Target, HTH marR-type domain-containing protein: MYQPTVNRELFDALSLVNRKLRAVFDARVKERGLTLSRARALFALTRKDGLNQRELADELDIETPTLVRLLDGMEKQGFIERRVEASDRRAKQIHMTEFGCSVADEILRLADEIRAEVLQGIDAAELAVTQRVVRAIADNVQSLARE

Starting minibinder: SEFDFFYLLFSNKFQLALYAFSNGFSDEDVKEALKFYKENKSDFAYYFDDENETADSEYLFGKAVAEAFLKSKQ

Co-folded model of the target and the binder:
């Protein structure tokens, strides 16, 4: 059972922080010719190797046709290649190119810079508690999302 | 590992949950809204087309799903 006033204020604050962080990320990835969606796809590919298109769409929680259009643009930019599997010509595997990996590394460094700027001046003990709580909330949301 | 924080913040399910909880949804209503999204994902594909993307797209996505879910209960 939740306490409505405190819970709403917490989620309002998390929503506001999320929206402002997205605006900062959006502005900085655009300087590098990227969209937030393409940056998210690159992050997913650095975390999980060997994904096919359906698996990456599931990972990003979007429809496969939407992912295919996203990948078309990323392939044109030289970030990825798609390879047809011998056992199933419709199951294309996604591989980051050397250039794509370089761009992903740059985005990872950018994320670190933004994190450092945003967390500046926050007490380390309070930050550790906050990180633990936010991870616990995320795990609970993930549990709610499961079939 | 250190990217889990940012990866979490950009999760579609987290965006929906943030909106729903901030608007007073119970835990059960959030669970049902997440299921509603899973079953109706194509209705919200617009928010993930990078030709249409803005900095607010994921917030507006969460709002749109929550509102459609509430309407489906009428």
């Amino acid at each position: 059972m939740y306490q409505p006033t405190v819970n709403r204020e917490l989620f309002d604050a998390l929503s506001l922080v999320n929206r402002k962080l997205r605006a900062v990320f959006d502005a900085r990835v655009k300087e590098r010719g990227l969209t937030l969606s393409r940056a998210r796809a690159l992050f997913a590919l650095t975390r999980k190797d060997g994904l096919n298109q359906r698996e990456l769409a599931d990972e990003l929680d979007i429809e496969t046709p939407t992912l295919v259009r996203l990948l078309d643009g990323m392939e044109k930019q030289g970030f990825i290649e798609r390879r047809v599997e011998a056992s199933d010509r419709r199951a294309k595997q996604i591989h980051m190119t050397e250039f794509g990996c370089s761009v992903a590394d740059e985005i990872l460094r950018l994320a670190d810079e933004i994190r450092a700027e945003v967390l500046q001046g926050i007490d380390a003990a309070e930050l550790a508690v906050t990180q633990r709580v936010v991870r616990a909330i995320a795990d609970n949301v993930q549990s709610l999302a499961r079939e | 590992s250190e990217f889990d924080f940012f990866y979490l913040l950009f999760s579609n399910k987290f965006q929906l949950a943030l909106y729903a909880f901030s608007n007073g949804f119970s835990d059960e209503d959030v669970k049902e809204a997440l299921k509603f999204y899973k079953e109706n994902k194509s209705d919200f594909a617009y928010y993930f087309d990078d030709e249409n993307e803005t900095a607010d797209s994921e917030y507006l996505f969460g709002k749109a799903v929550a509102e459609a879910f509430l309407k489906s209960k009428q």

All structures and binding outcomes here are computed predictions, not measurements.

## Variant 1

Weaker or stronger than its parent, the starting design: the binder with K13I and F21L?

Result: Neither, as predicted, so the parent stays. Binder Ile13 still touches target Asp61 but gives up lysine's salt bridge, while Leu21 keeps phenylalanine's contact with target Phe11.

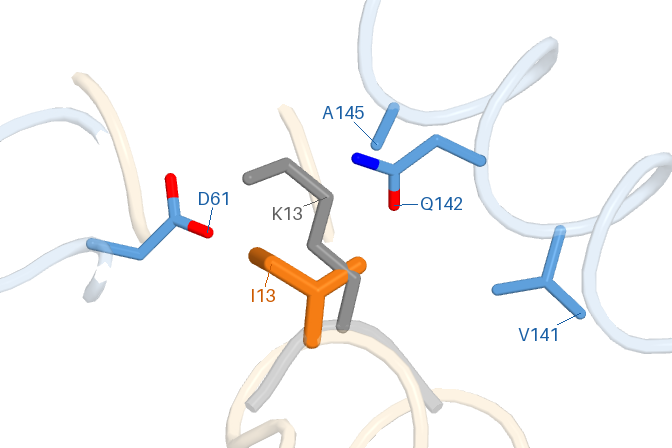
K13I, with the old side chain gray, the new one orange, and target Asp61, Val141, Gln142 and Ala145 blue. The close-ups each come from a single predicted structure, whose polar contacts are dashed; the text goes by what most predictions agree on, which may be fewer bonds.

## Variant 2

Is the F3V variant predicted to bind less well than the parent?

Result: No, comparable binding is predicted, and the parent stays. In the binder's opening loop, Val3 still meets target Leu108 and also reaches Arg47, suggesting that a ring is unnecessary here.

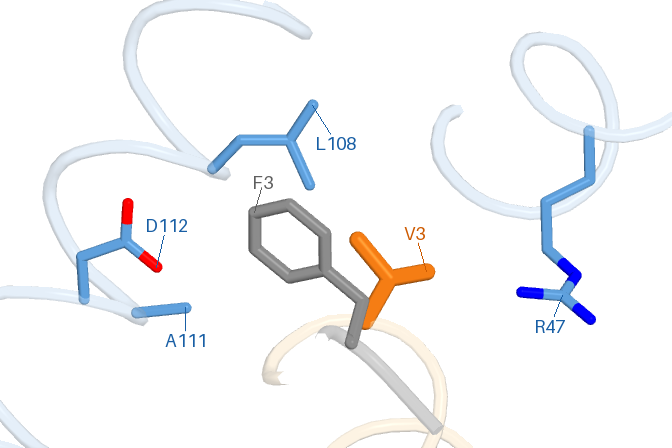
F3V beside target Arg47, Leu108, Ala111 and Asp112.

## Variant 3

Is binding preserved, improved or reduced following F5I and F6I?

Result: Preserved in the prediction; neither change is kept. In binder helix 1, Ile5 stays against target Leu21, while Ile6 keeps target Ala111 and trades Phe25 for Phe43. Branched hydrophobic side chains seem adequate for this nonpolar surface.

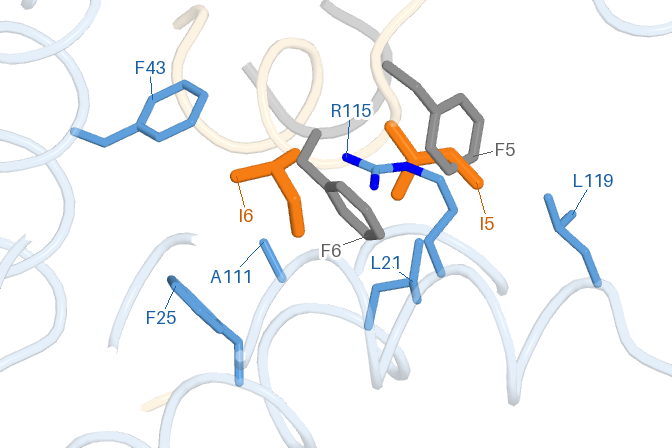
F5I and F6I among target Leu21, Phe25, Phe43 and Ala111.

## Variant 4

In brief, what is the expected effect of Y59A on binding?

Result: Little effect is expected, and the parent stays. In binder helix 4, alanine rests against target Arg19 as tyrosine does, so the ring appears dispensable.

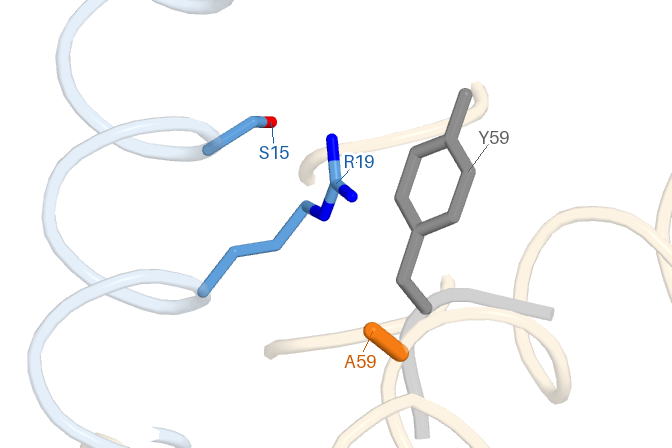
Y59A near target Ser15 and Arg19.

## Variant 5

What impact do L8P and K38M have on modelled binding strength?

Result: Predicted strength is about the same; neither is kept. Binder Pro8, like leucine, only grazes target Ala138. Binder Met38 brushes target Ala145, whereas lysine has no lasting partner. Such marginal contacts may explain the tolerance.

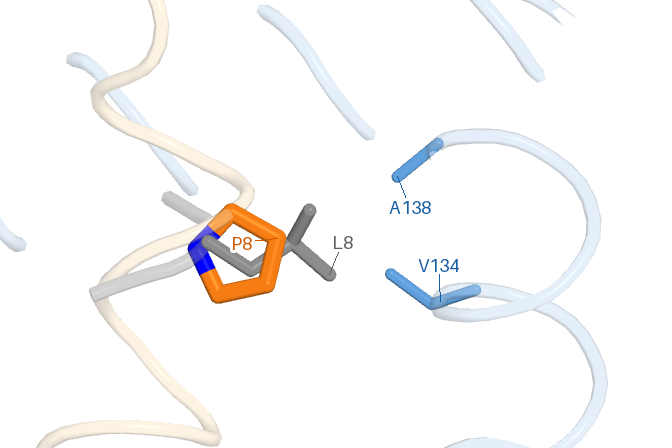
L8P near target Val134 and Ala138.

## Variant 6

Weaker or stronger: the binder with F25I?

Result: Weaker by prediction, so the change is dropped. Neither side chain at this binder loop position steadily touches the target, so direct contacts offer no explanation. Binder Asn12, Tyr37 and Lys41 lose contacts around target Leu60 and Asp61, hinting at an indirect effect.

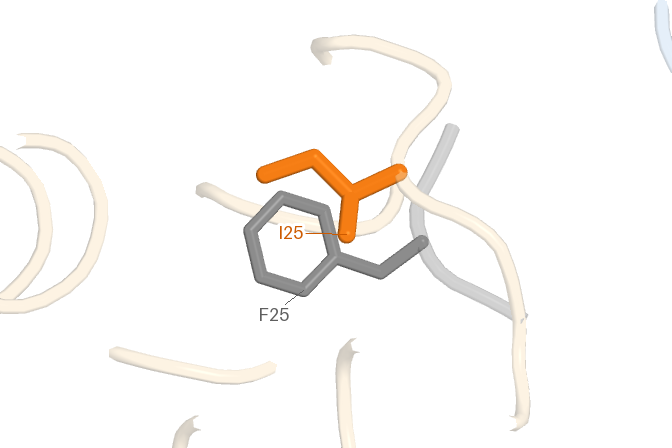
F25I, with no target residue close enough to draw.

## Variant 7

Would the D50F variant be expected to bind less well than the parent?

Result: Yes, weaker binding is expected, and the parent stays. Binder loop residue Asp50 lies against target Thr35 and Leu70 and forms a salt bridge with Arg38. Phenylalanine meets target Ser37, Thr66 and Leu70, but this packing apparently cannot replace the charge pair.

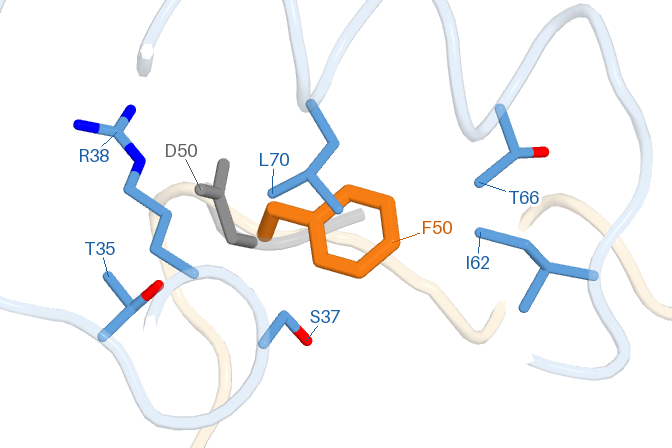
D50F among target Thr35, Ser37, Arg38, Thr66 and Leu70.

## Variant 8

Is binding preserved, improved or reduced following K38N and D49Q?

Result: Predicted binding is preserved; neither is kept. In binder helix 3, Gln49 touches target Arg69 without aspartate's salt bridge, while Asn38 gains a hydrogen bond to the backbone of target Ala145. The bridge may matter little, or the new bond may compensate.

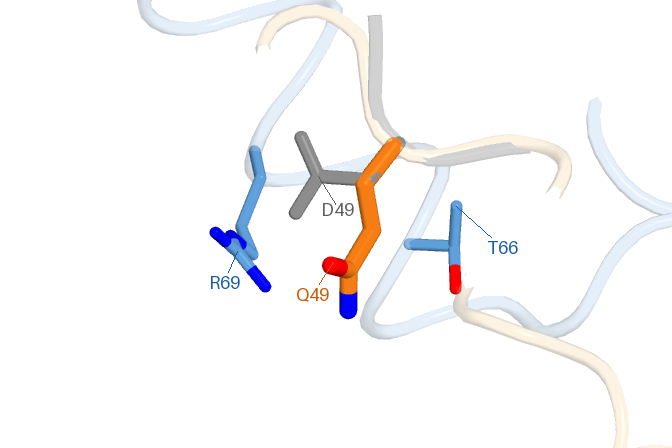
D49Q beside target Thr66 and Arg69.

## Variant 9

What is the expected effect of Y7F and K31R?

Result: Essentially none is expected, so the parent stays. Without the hydroxyl, binder residue 7 loses its hydrogen bond to target Glu59 and settles against target Phe25 and Phe43, possibly an even trade. Binder Arg31 keeps lysine's contact with target Leu144.

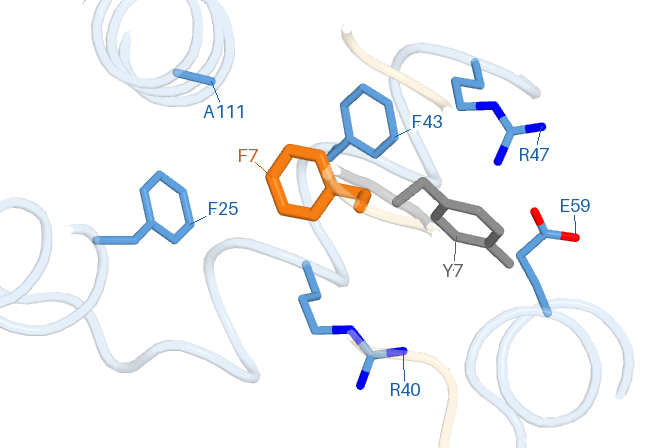
Y7F among target Phe25, Phe43 and Glu59.

## Variant 10

How do F21V and D50H affect computed binding strength?

Result: Predicted strength falls sharply, and both are dropped. Binder Val21 still meets target Phe11, but His50 loses the salt bridge to target Arg38 and only skims Ser37 and Arg69. Given D50F, losing aspartate is the likelier cause, though the smaller Val21 may contribute.

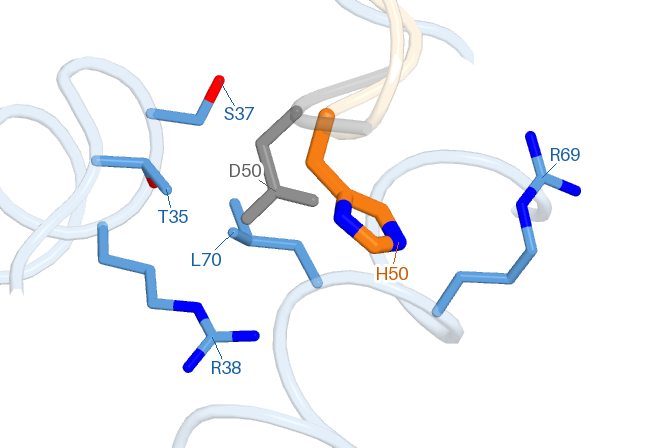
D50H near target Ser37, Arg38, Arg69 and Leu70.

## Variant 11

Weaker or stronger: the binder with Y7L and K13R?

Result: Neither, by prediction; the parent stays. Binder Leu7 loses tyrosine's hydrogen bond to target Glu59 and finds no steady partner. Binder Arg13 conserves the positive charge and the salt bridge to target Asp61, adding a backbone hydrogen bond to it.

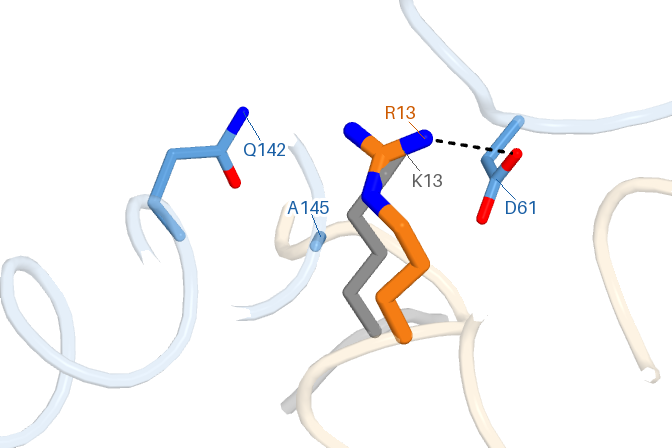
K13R beside target Asp61, Gln142 and Ala145.

## Variant 12

Is the variant with E2D and E58G predicted to bind less well than the parent?

Result: No, better binding is predicted, and it becomes the parent. Binder Asp2 rests against target Arg115, which glutamate only brushes. Binder Gly58 gives up a salt bridge to target Arg22, but binder Glu53 forms one instead, perhaps covering the loss. Neither change can be credited alone.

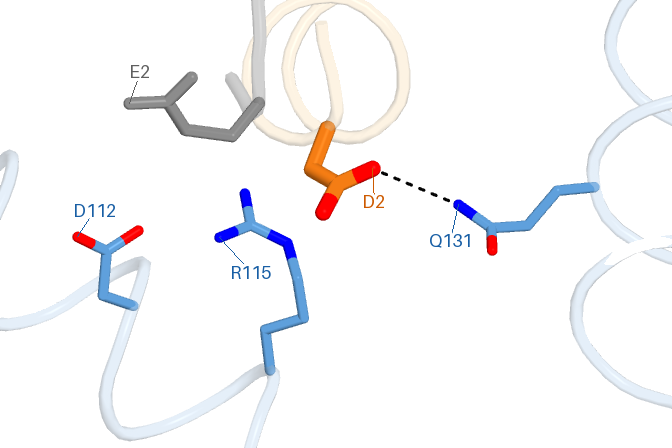
E2D near target Asp112, Arg115 and Gln131.

## Variant 13

Is binding preserved, improved or reduced following F3H?

Result: Preserved, as modelled; the change is not kept. In this parent, binder Phe3 touches target Phe43, Leu108 and Ala111. The more polar histidine retains only Leu108, again suggesting a tolerant position.

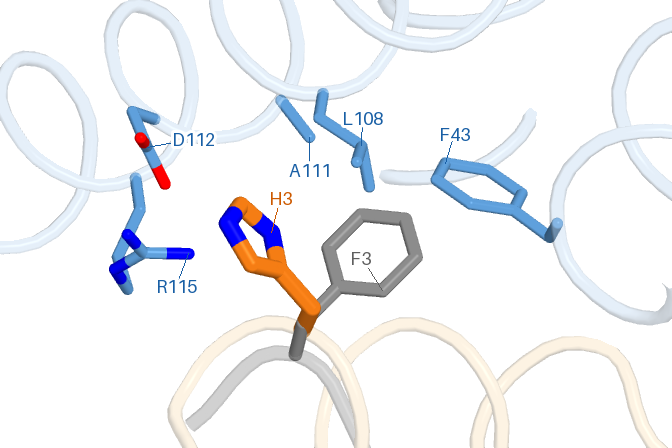
F3H among target Phe43, Leu108 and Ala111.

## Variant 14

Briefly, what effect is K41A expected to have on binding?

Result: No appreciable effect is expected, and the parent stays. Binder Ala41 in helix 3 loses the salt bridge to target Asp61 but still touches Glu63. Other binder residues also engage Asp61, which may make this lysine redundant.

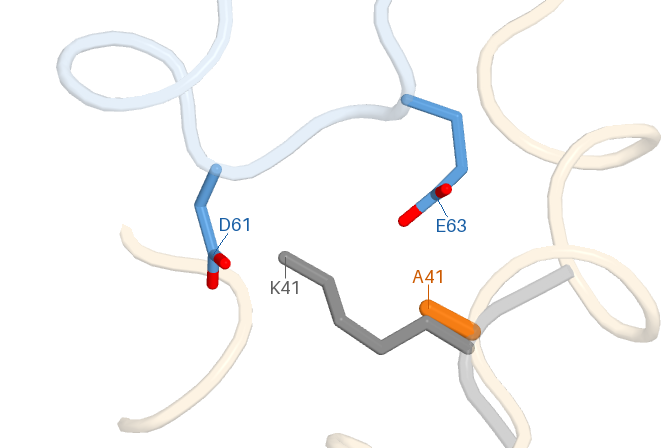
K41A beside target Asp61 and Glu63.

## Variant 15

What is the predicted impact of D49G and Y59W on binding strength?

Result: Computed strength is about the same; neither is kept. Binder Gly49 loses the salt bridge to target Arg69, while Trp59 lies against target Arg19 as tyrosine does. Together with D49Q, this suggests that the Arg69 bridge is optional.

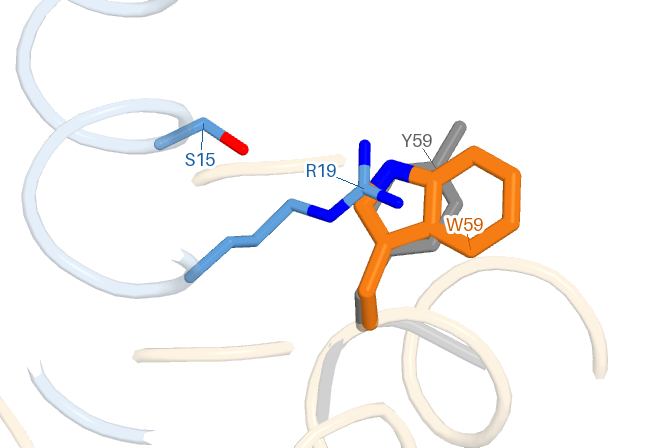
Y59W near target Ser15 and Arg19.

## Variant 16

Weaker or stronger: the binder with E51P?

Result: Stronger by prediction, and it becomes the parent. Binder Glu51 has no lasting target contact, and proline only grazes target Thr35 and Arg38. Proline restricts the backbone, so it may steady this loop. Elsewhere, binder Asn12 gains hydrogen bonds to target Arg40 and the Leu60 backbone, which may also help.

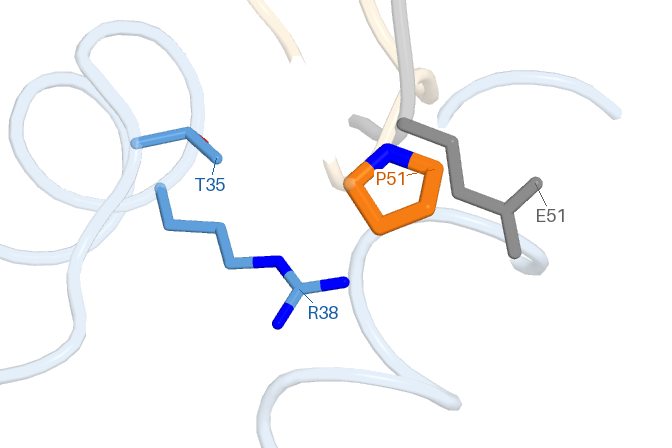
E51P beside target Thr35 and Arg38.

## Variant 17

Would the variant with N12W and D56Q be expected to bind less well than the parent?

Result: Yes, much weaker binding is expected, and both are dropped. In binder helix 2, Asn12 hydrogen-bonds to target Arg40 and the backbones of Leu60 and Asp61; bulky tryptophan makes only glancing contacts there. Neutral binder Gln56 loses aspartate's salt bridge to target Arg19. Either loss, or both, could be responsible.

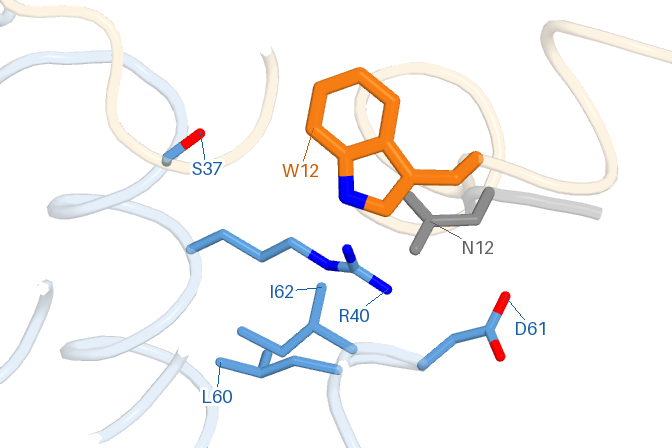
N12W among target Ser37, Arg40, Leu60, Asp61 and Ile62.

## Variant 18

Is binding preserved, improved or reduced following F48A?

Result: Predicted binding is greatly reduced, so the parent stays. In binder helix 3, Phe48 presses against target Ile62 and makes a backbone hydrogen bond to target Ser37. Alanine loses both, and binder Leu9 loses its hold on target Leu21 and Arg22. The large ring probably helps seat the binder.

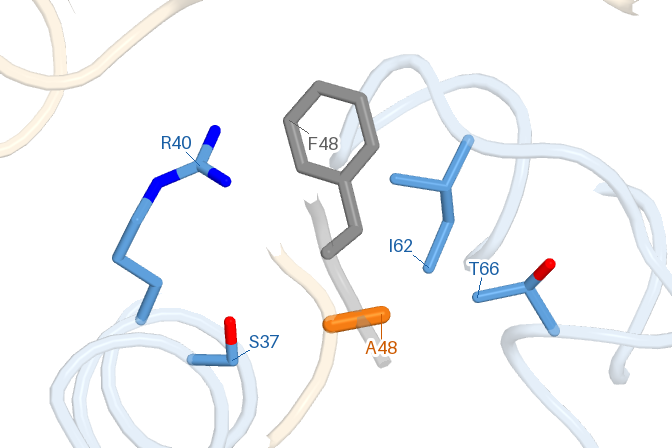
F48A near target Ser37, Arg40, Ile62 and Thr66.

## The final design

The best design is variant 16, which carries E2D, E51P and E58G and is predicted to bind far better than the start.

Final sequence: SDFDFFYLLFSNKFQLALYAFSNGFSDEDVKEALKFYKENKSDFAYYFDDPNETADSGYLFGKAVAEAFLKSKQ

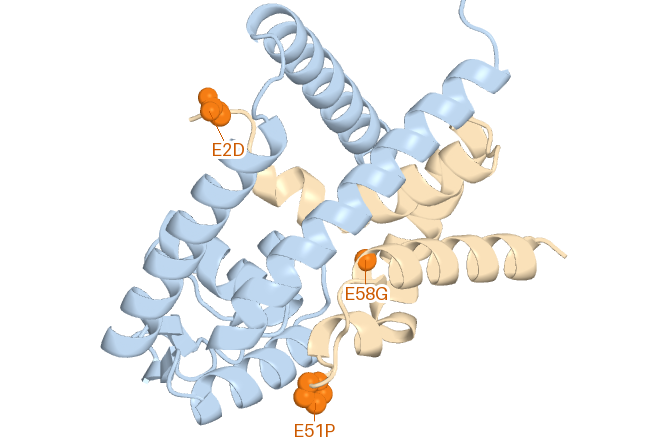
The final complex, with the target pale blue, the binder pale orange, and the side chains that differ from the start as orange spheres.

## What this target wants

The predictions favor a large hydrophobic side chain at binder position 48, against target Ile62, and aspartate at binder position 50, near target Arg38. They also favor keeping the binder's small, polar Asn12 by target Arg40, Leu60 and Asp61, and its acidic Asp56 by target Arg19, although these two are only tested together. Binder Phe25 seems worth retaining despite its lack of steady contact.

The predicted gains come from proline at binder position 51 and from Asp2 combined with Gly58. Binder positions 3, 5, 6, 7, 13, 41, 49 and 59 tolerate the changes tried, so not every salt bridge or aromatic ring appears essential. The changes to avoid in the binder are shrinking Phe48 to alanine, replacing Asp50 with an uncharged ring, putting isoleucine at position 25, and combining a bulky residue 12 with a neutral residue 56.